User: The target is a DUF4440 domain-containing protein from Bdellovibrio.

Target sequence: MNAPNKEEILNLENRYWDAMKTKDVEAAVSLTKFPCTVTGPDGVRSIDEEQYRQMMSSMTSTDHFKDIEINEPQFTVLNDDAALLTYNIEVKGMKMLDVSTWVRENGKWVCAYHSENPLH

Starting binder sequence: SVAERVFDEALDRIFDRAKDDGVVTVDEVADILIEAIEKFSKKSGSLSEERKEKIKSAVEEYAFKGMGDKGNVTFLQATWILALVMNELQ

Predicted structure:
């Protein structure tokens, strides 16, 4: 069993953002571990699959995602089946620091945790 | 559609409040959504206090635990909260 590499995890993260940009609910769900933990500046939320599907399907526009790109990714191996990816995004001129935790379960990588906070 | 216009208007207003420090409060998201609904809901006029309280409660429910109505979310997190709340209001 091979430890993950940066290119592999970065590819997964980009596929996740692409699913958001195109409102590809099934792609996003397939890349997510449920329940998924999400943190923001002041709190935490655990999201189950039903809630996640409702969030994705209820957006009437994904235009606010269109220019998001992963910048300055930093990769940390936790073990053969777990990694962190830390990076910057810019949304409408606002810089954010994002972190994802990817875990491999049954030979499949899924995102178990995502955080987003303003980067000043 | 009316829903799309409400969503877009709310996002524009949330961006205006978030652009300086990257965050907006849960309370601000709720107030902005109420204002956007009132702007584009011609057949309803002003929302009743009961409906406003339902919107505020839904926004708080779909936000993050432990933050209350004065806690901060990012712009993108606010878009998720708006989507869920608008779906519940249908």
């Amino acid at each position: 069993m091979n430890a993950p590499n940066k290119e592999e995890i970065l590819n997964l993260e980009n596929r996740y953002w692409d699913a958001m940009k195109t409102k590809d609910v099934e792609a996003a769900v397939s890349l997510t571990k449920f329940p998924c933990t999400v943190t923001g500046p002041d709190g935490v939320r655990s999201i189950d699959e039903e809630q996640y599907r409702q969030m994705m399907s209820s957006m009437t526009s994904t235009d606010h995602f269109k220019d998001i790109e992963i910048n300055e990714p930093q990769f940390t191996v936790l073990n053969d089946d777990a990694a962190l990816l830390t990076y910057n995004i810019e949304v409408k001129g606002m810089k954010m620091l994002d972190v994802s935790t990817w875990v491999r379960e049954n030979g499949k990588w899924v995102c178990a945790y995502h955080s987003e906070n303003p980067l000043h | 559609s009316v829903a799309e216009r409400v969503f877009d208007e709310a996002l524009d207003r949330i961006f205006d409040r978030a652009k300086d420090d990257g965050v907006v409060t849960v309370d601000e998201v709720a107030d902005i959504l109420i204002e956007a609904i009132e702007k584009f809901s011609k057949k309803s006029g002003s929302l009743s206090e009961e409906r406003k309280e339902k919107i505020k409660s839904a926004v708080e429910e779909y936000a993050f635990k432990g933050m209350g109505d004065k806690g901060n979310v990012t712009f993108l997190q606010a878009t998720w909260i708006l989507a869920l709340v608008m779906n519940e209001l249908q």

Reply: The structures and binding effects that follow, however plausible, are computed rather than measured.

User: In the binder, Glu61 has no steady contact, while Leu76 rests against the target's Trp17, Phe65, Val91 and Glu116. After E61F+L76T, is binding predicted to be more or less avid?

Reply: Less avid, it seems. Phe61 finds no steady partner either. Thr76 hydrogen-bonds to the target's Glu116 but loses Trp17 and Val91, so it may be too small for this largely hydrophobic pocket.

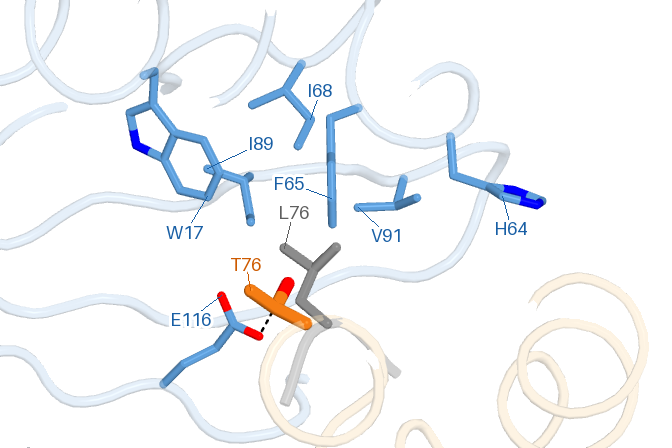
L76T near target Trp17, Phe65, Val91 and Glu116, with the old side chain gray, the new one orange and target residues blue. Each close-up shows one of several predicted models, with close polar atoms joined by dashes; the discussion ignores those that don't recur across predictions.

User: Binder Lys65 forms a backbone hydrogen bond with target Val44. How is predicted binding affected by K65R+L76F, which also replaces that pocket leucine?

Reply: Negatively. Arg65 keeps the backbone bond. Phe76 adds the target's Ile68, Ile89 and Met96, but binder Phe75 and Thr79 lose contacts, suggesting that the ring displaces its neighbors.

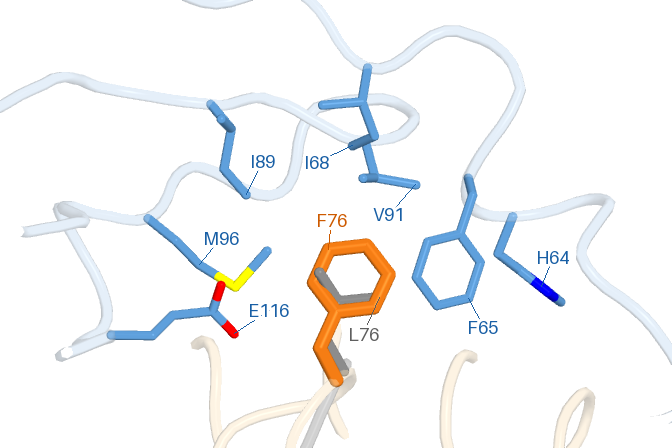
L76F among target Phe65, Ile68, Ile89, Val91 and Met96.

User: Binder Phe64 lies across target Val38, Gly40 and Gly43 through Arg45, and binder Asn87 hydrogen-bonds to target Ser58. How does the F64N+N87L variant fare against the running best?

Reply: It is predicted to fare far worse, with no reliable placement on the target. Losing a ring that covers the glycine-rich surface is a plausible cause, though either edit could contribute.

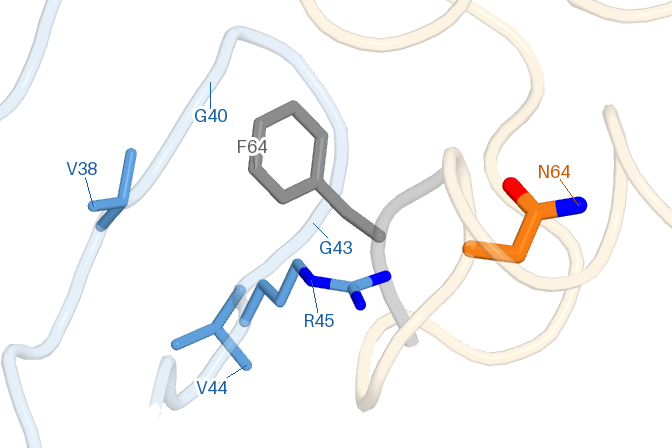
F64N, laid onto the earlier design's pose, beside target Val38, Gly40, Val44 and Arg45.

User: Binder Phe15 touches target Lys92 and Met94, and binder Val23 touches target Pro118. Does F15R+V23L make binding more or less avid?

Reply: Less avid, the predictions say. Leu23 adds the target's Pro41, but Arg15 loses Met94 and sets a positive charge beside Lys92, probably a poor trade.

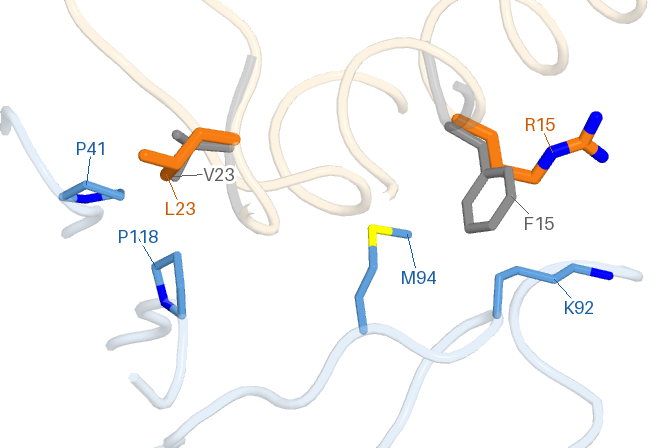
V23L and F15R with target Pro41, Lys92, Met94 and Pro118.

User: Binder Ala63 only grazes target Arg45, while Leu76 occupies its pocket. What does A63I+L76N do to binding?

Reply: The predicted effect is strongly negative, and no dependable pose emerges. A polar amide likely suits the pocket poorly, though the bulkier Ile63 may share the blame.

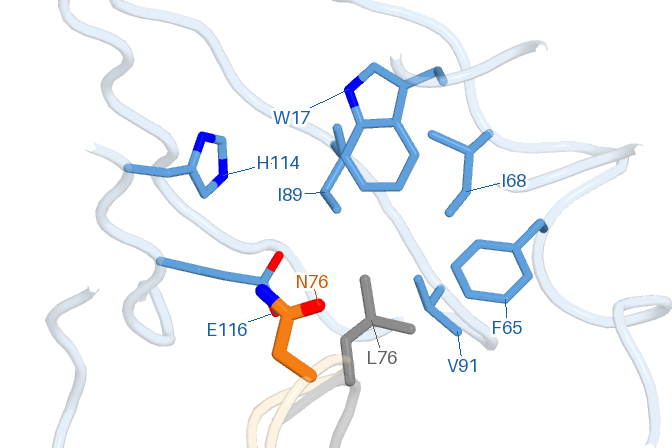
L76N near target Trp17, Phe65, Val91 and Glu116.

User: F15L+L76K replaces the binder's ring beside target Met94 and its pocket leucine. How does this variant compare?

Reply: It fares worse in the predictions. Lys76 forms a salt bridge with the target's Glu116 and a hydrogen bond to His114, but loses Val91. Leu15 trades the target's Met94 for His64. The polar gains may not repay burying a charge and losing hydrophobic contact.

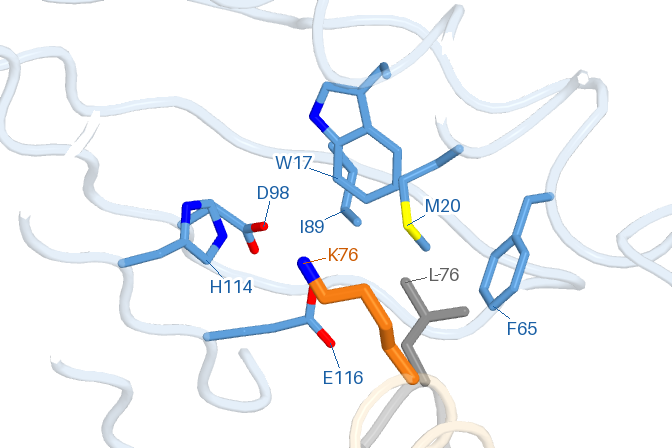
L76K with target Trp17, Phe65, His114 and Glu116.

User: Binder Trp80 reaches target Met20, Tyr52, Met55, Met56 and Met59, and Val23 meets target Pro118. After V23I+W80L, is binding more or less avid?

Reply: Much less avid, as modelled. Ile23 keeps its contact, whereas Leu80 retains only the target's Met55. This methionine-rich hollow appears to need a large side chain.

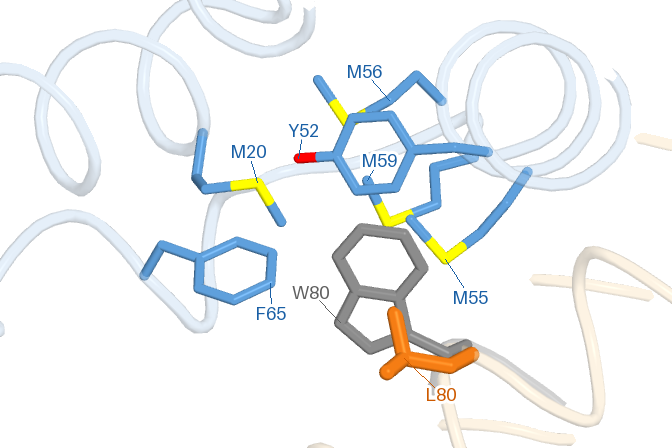
W80L with target Met20, Tyr52, Met55, Met56 and Met59.

User: How is binding affected by F15Y+E61D, which changes the binder's ring beside target Lys92 and Met94 and its unpartnered glutamate?

Reply: It isn't, really, going by the predictions. Tyr15 keeps both contacts, as a similar ring might, and Asp61's backbone hydrogen bond to target Arg45 brings no evident gain. The starting design remains the running best.

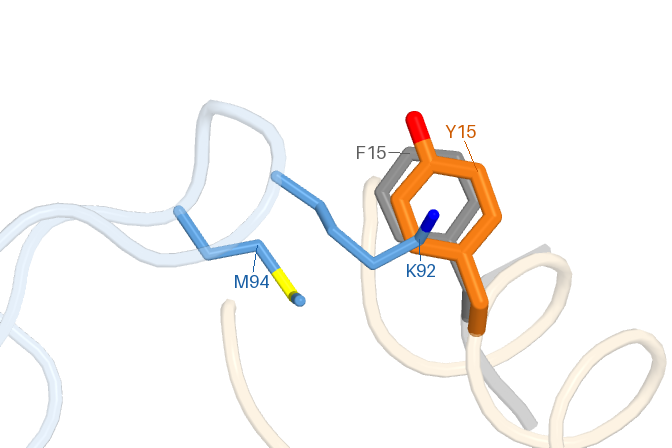
F15Y beside target Lys92 and Met94.

User: How does F15Y+L76F fare, changing that same ring along with the pocket leucine?

Reply: Worse, by prediction. Tyr15 adds a hydrogen bond to the backbone of target Lys92. Phe76 reaches target Ile68 and Ile89, but binder Phe75 and Thr79 again lose contacts. Since Tyr15 looks tolerated in the previous variant, crowding by Phe76 is the likelier cause.

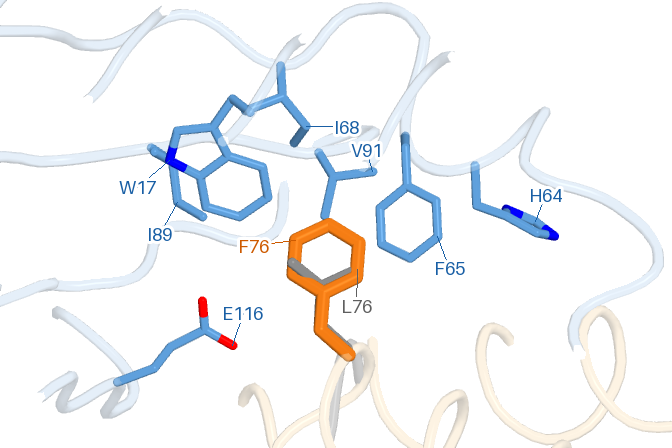
L76F with target Trp17, Phe65, Ile68, Ile89 and Val91.

User: Binder Thr79 leans on target His64, a helical turn from the pocket leucine. Is L76F+T79R expected to bind more or less avidly?

Reply: Less avidly. Arg79 meets the target's Met59 and Phe65 and hydrogen-bonds to the Ser61 backbone. Yet binder Phe75 again loses target Val91 and Lys92, consistent with Phe76 being too bulky.

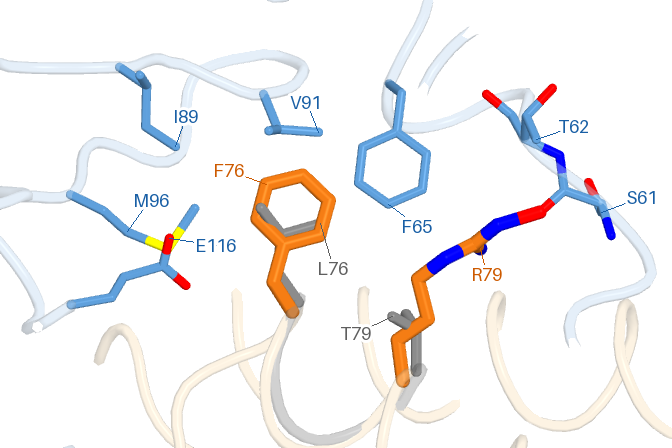
L76F and T79R with target Ser61, Phe65, Val91 and Met96.

User: Binder Tyr62 lies against target Arg45 and bonds to it through the backbone, while Asn87 hydrogen-bonds to target Ser58. How does Y62H+N87Y affect binding?

Reply: Positively, in the predictions, so this becomes the running best. His62 keeps the backbone bond, and Tyr87 rests on target Gln54. Binder Ala83 gains contact with target Met55 and a backbone hydrogen bond to Ser58. That helix may sit more snugly, though neither edit can be credited alone.

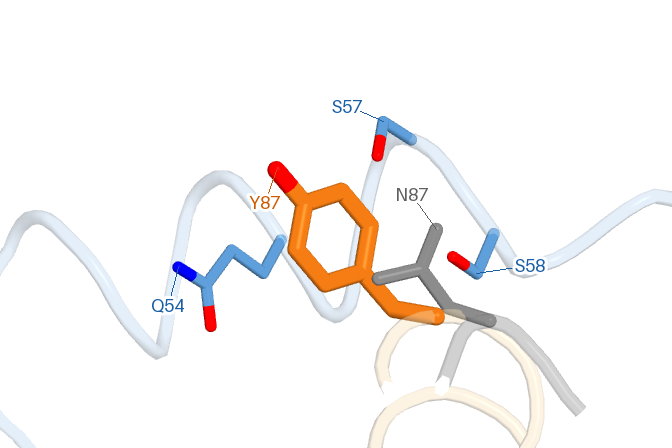
N87Y near target Gln54, Ser57 and Ser58.

User: Binder Lys65 pairs with the backbone of target Val44, and Gln77 hydrogen-bonds to those of target Thr39 and Glu116. How does K65F+Q77H fare against the new running best?

Reply: Far worse, as computed. All those bonds disappear: both new residues merely brush target Asp42, with His77 also skimming Glu116. Histidine probably cannot reproduce the reach and geometry of glutamine's amide.

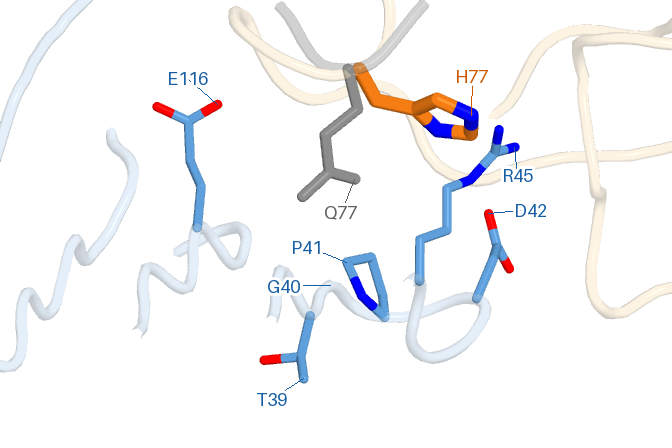
Q77H near target Thr39, Asp42 and Glu116.

User: Binder Gly22 skims target Met94, Met96 and Pro118, and Leu84 contacts target Gln51 and Met55. After G22A+L84P, is binding more or less avid?

Reply: The prediction is less avid. Ala22 settles against the same residues, and Pro84 trades the target's Gln51 for Gln54. Binder Ala83 loses its recent gains, so proline may distort this stretch of helix.

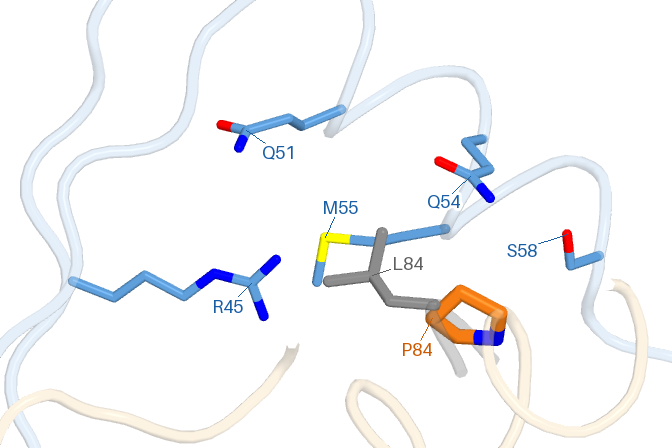
L84P near target Gln51, Gln54 and Met55.

User: Binder Asn72 hydrogen-bonds to target Asp42, and Phe75 touches target His64, Val91, Lys92 and Met94. How is binding affected by N72R+F75P?

Reply: Positively, by prediction, and both edits join the running best. Arg72 forms a salt bridge with target Asp42 and leans on Pro41. Pro75 meets target Met94 and Met96, and sits at the start of a helix, where proline is usually comfortable. Binder Asp8 and Asp12 gain hydrogen bonds to target Thr60 and His64, respectively. The benefit could come from either edit or both.

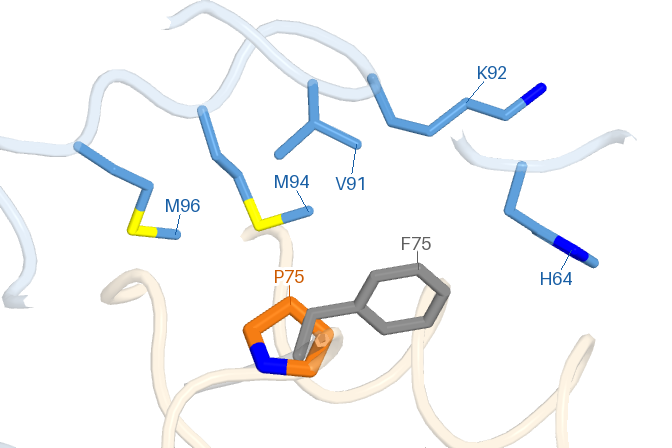
F75P with target His64, Val91, Lys92, Met94 and Met96.

User: R72F+Y87R replaces the binder's salt-bridging arginine and its tyrosine on target Gln54. How does that variant fare?

Reply: It is predicted to fare worse. Phe72 still touches the target's Pro41 and Asp42 but cannot pair charges. Arg87 keeps Gln54, while binder Ala83 loses its bond to target Ser58. Either loss could matter.

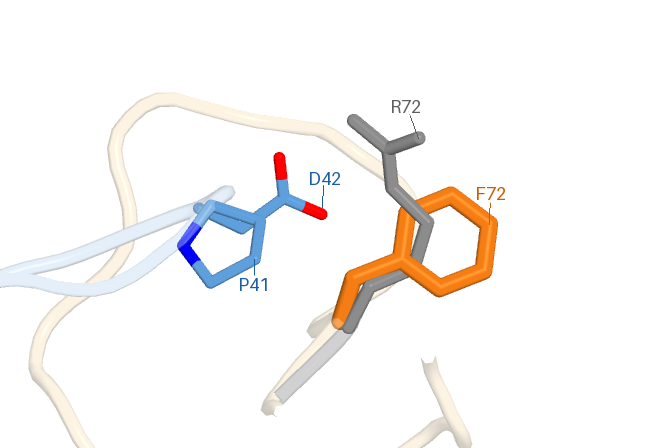
R72F beside target Pro41 and Asp42.

User: Binder Phe15 now contacts target His64, Val91, Lys92 and Met94, the last of which binder Lys19 grazes. Does F15K+K19S bind more or less avidly?

Reply: Less avidly, the modelling suggests. Ser19 stays peripheral. Lys15 hydrogen-bonds to the target's His64 but gives up Val91 and Met94, and binder Asp8 and Asp12 lose their hydrogen bonds. This patch seems to prefer a ring.

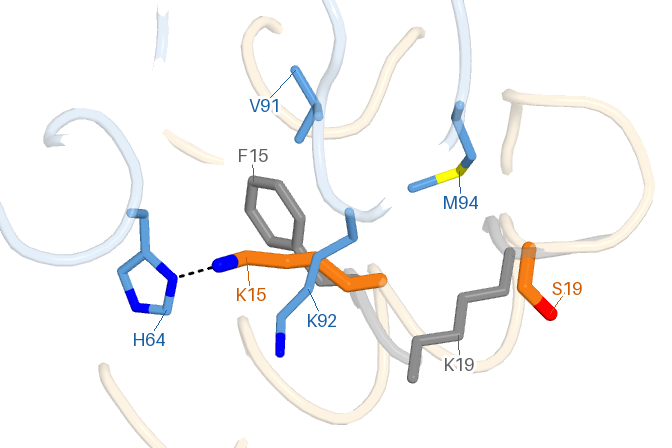
F15K and K19S near target His64, Val91, Lys92 and Met94.

User: What does F15Y+L84W do to binding, changing that ring and the binder leucine on target Gln51 and Met55?

Reply: Very little, as predicted, so the running best stays. Tyr15 keeps the same partners. Trp84 adds the target's Arg45, Ile47 and Gln54 and a hydrogen bond to the Gln51 backbone. The contacts don't explain why no gain follows.

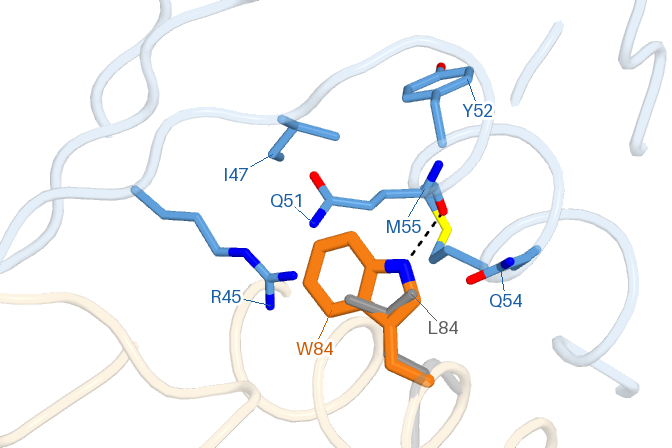
L84W with target Arg45, Ile47, Gln51, Gln54 and Met55.

User: Binder Leu11 touches target His64, and Arg72 pairs with target Asp42. How does L11Y+R72K compare with the running best?

Reply: It fares worse in the predictions. Despite its charge, Lys72 loses the salt bridge, along with target Pro41. Tyr11 bonds to the backbone of target His64, and binder Asp12 pairs with target Lys92, but Asp8 and Asp12 lose their earlier hydrogen bonds. Lysine's shorter reach and rearrangement around Tyr11 may both contribute.

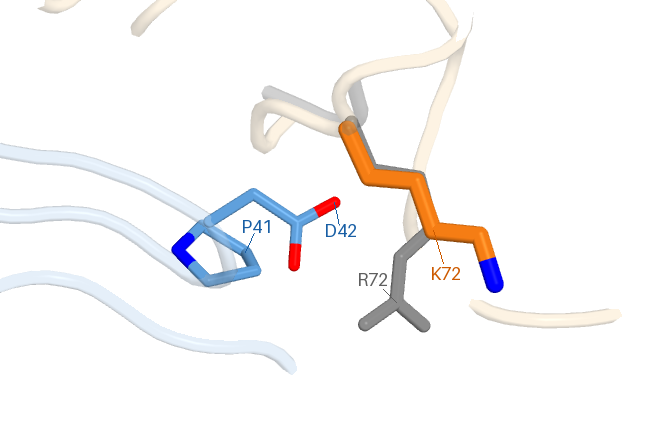
R72K beside target Pro41 and Asp42.

User: Which design comes out best, and what does this target want from a binder?

Reply: The best predicted design carries Y62H+N72R+F75P+N87Y: SVAERVFDEALDRIFDRAKDDGVVTVDEVADILIEAIEKFSKKSGSLSEERKEKIKSAVEEHAFKGMGDKGRVTPLQATWILALVMYELQ

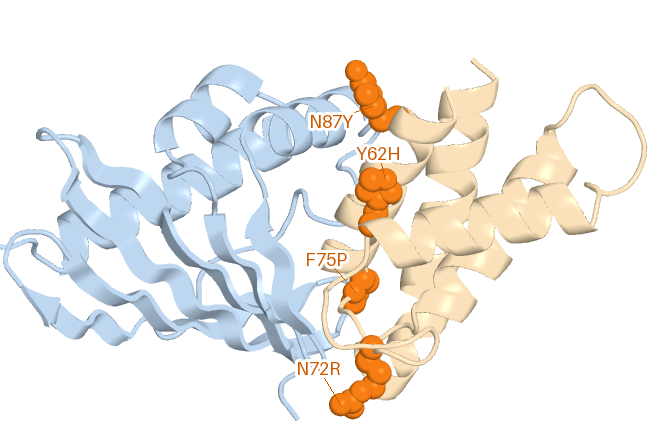
The final complex, with the target pale blue, the binder pale orange and side chains that differ from the start as orange spheres.

The predictions favor a hydrophobic core of well-matched sizes: binder Leu76 against target Trp17 and Phe65, Trp80 by target Met55, Phe64 across the surface around target Gly40, and phenylalanine or tyrosine at binder position 15, beside target Met94.

Around that core, they favor binder Gln77 bonding to the target's backbone, the backbone pairing of binder position 65 with target Val44, and Arg72 opposite target Asp42, together with Pro75. Binder Tyr87, on target Gln54, is favored in combination with His62.

Because the edits come in pairs, individual effects remain inferences. Still, the predictions argue against polar, charged or bulkier residues at binder position 76, smaller ones at 64 or 80, a positive charge at 15 and proline at 84. Extra contacts alone often bring no predicted gain, especially when neighboring residues lose theirs.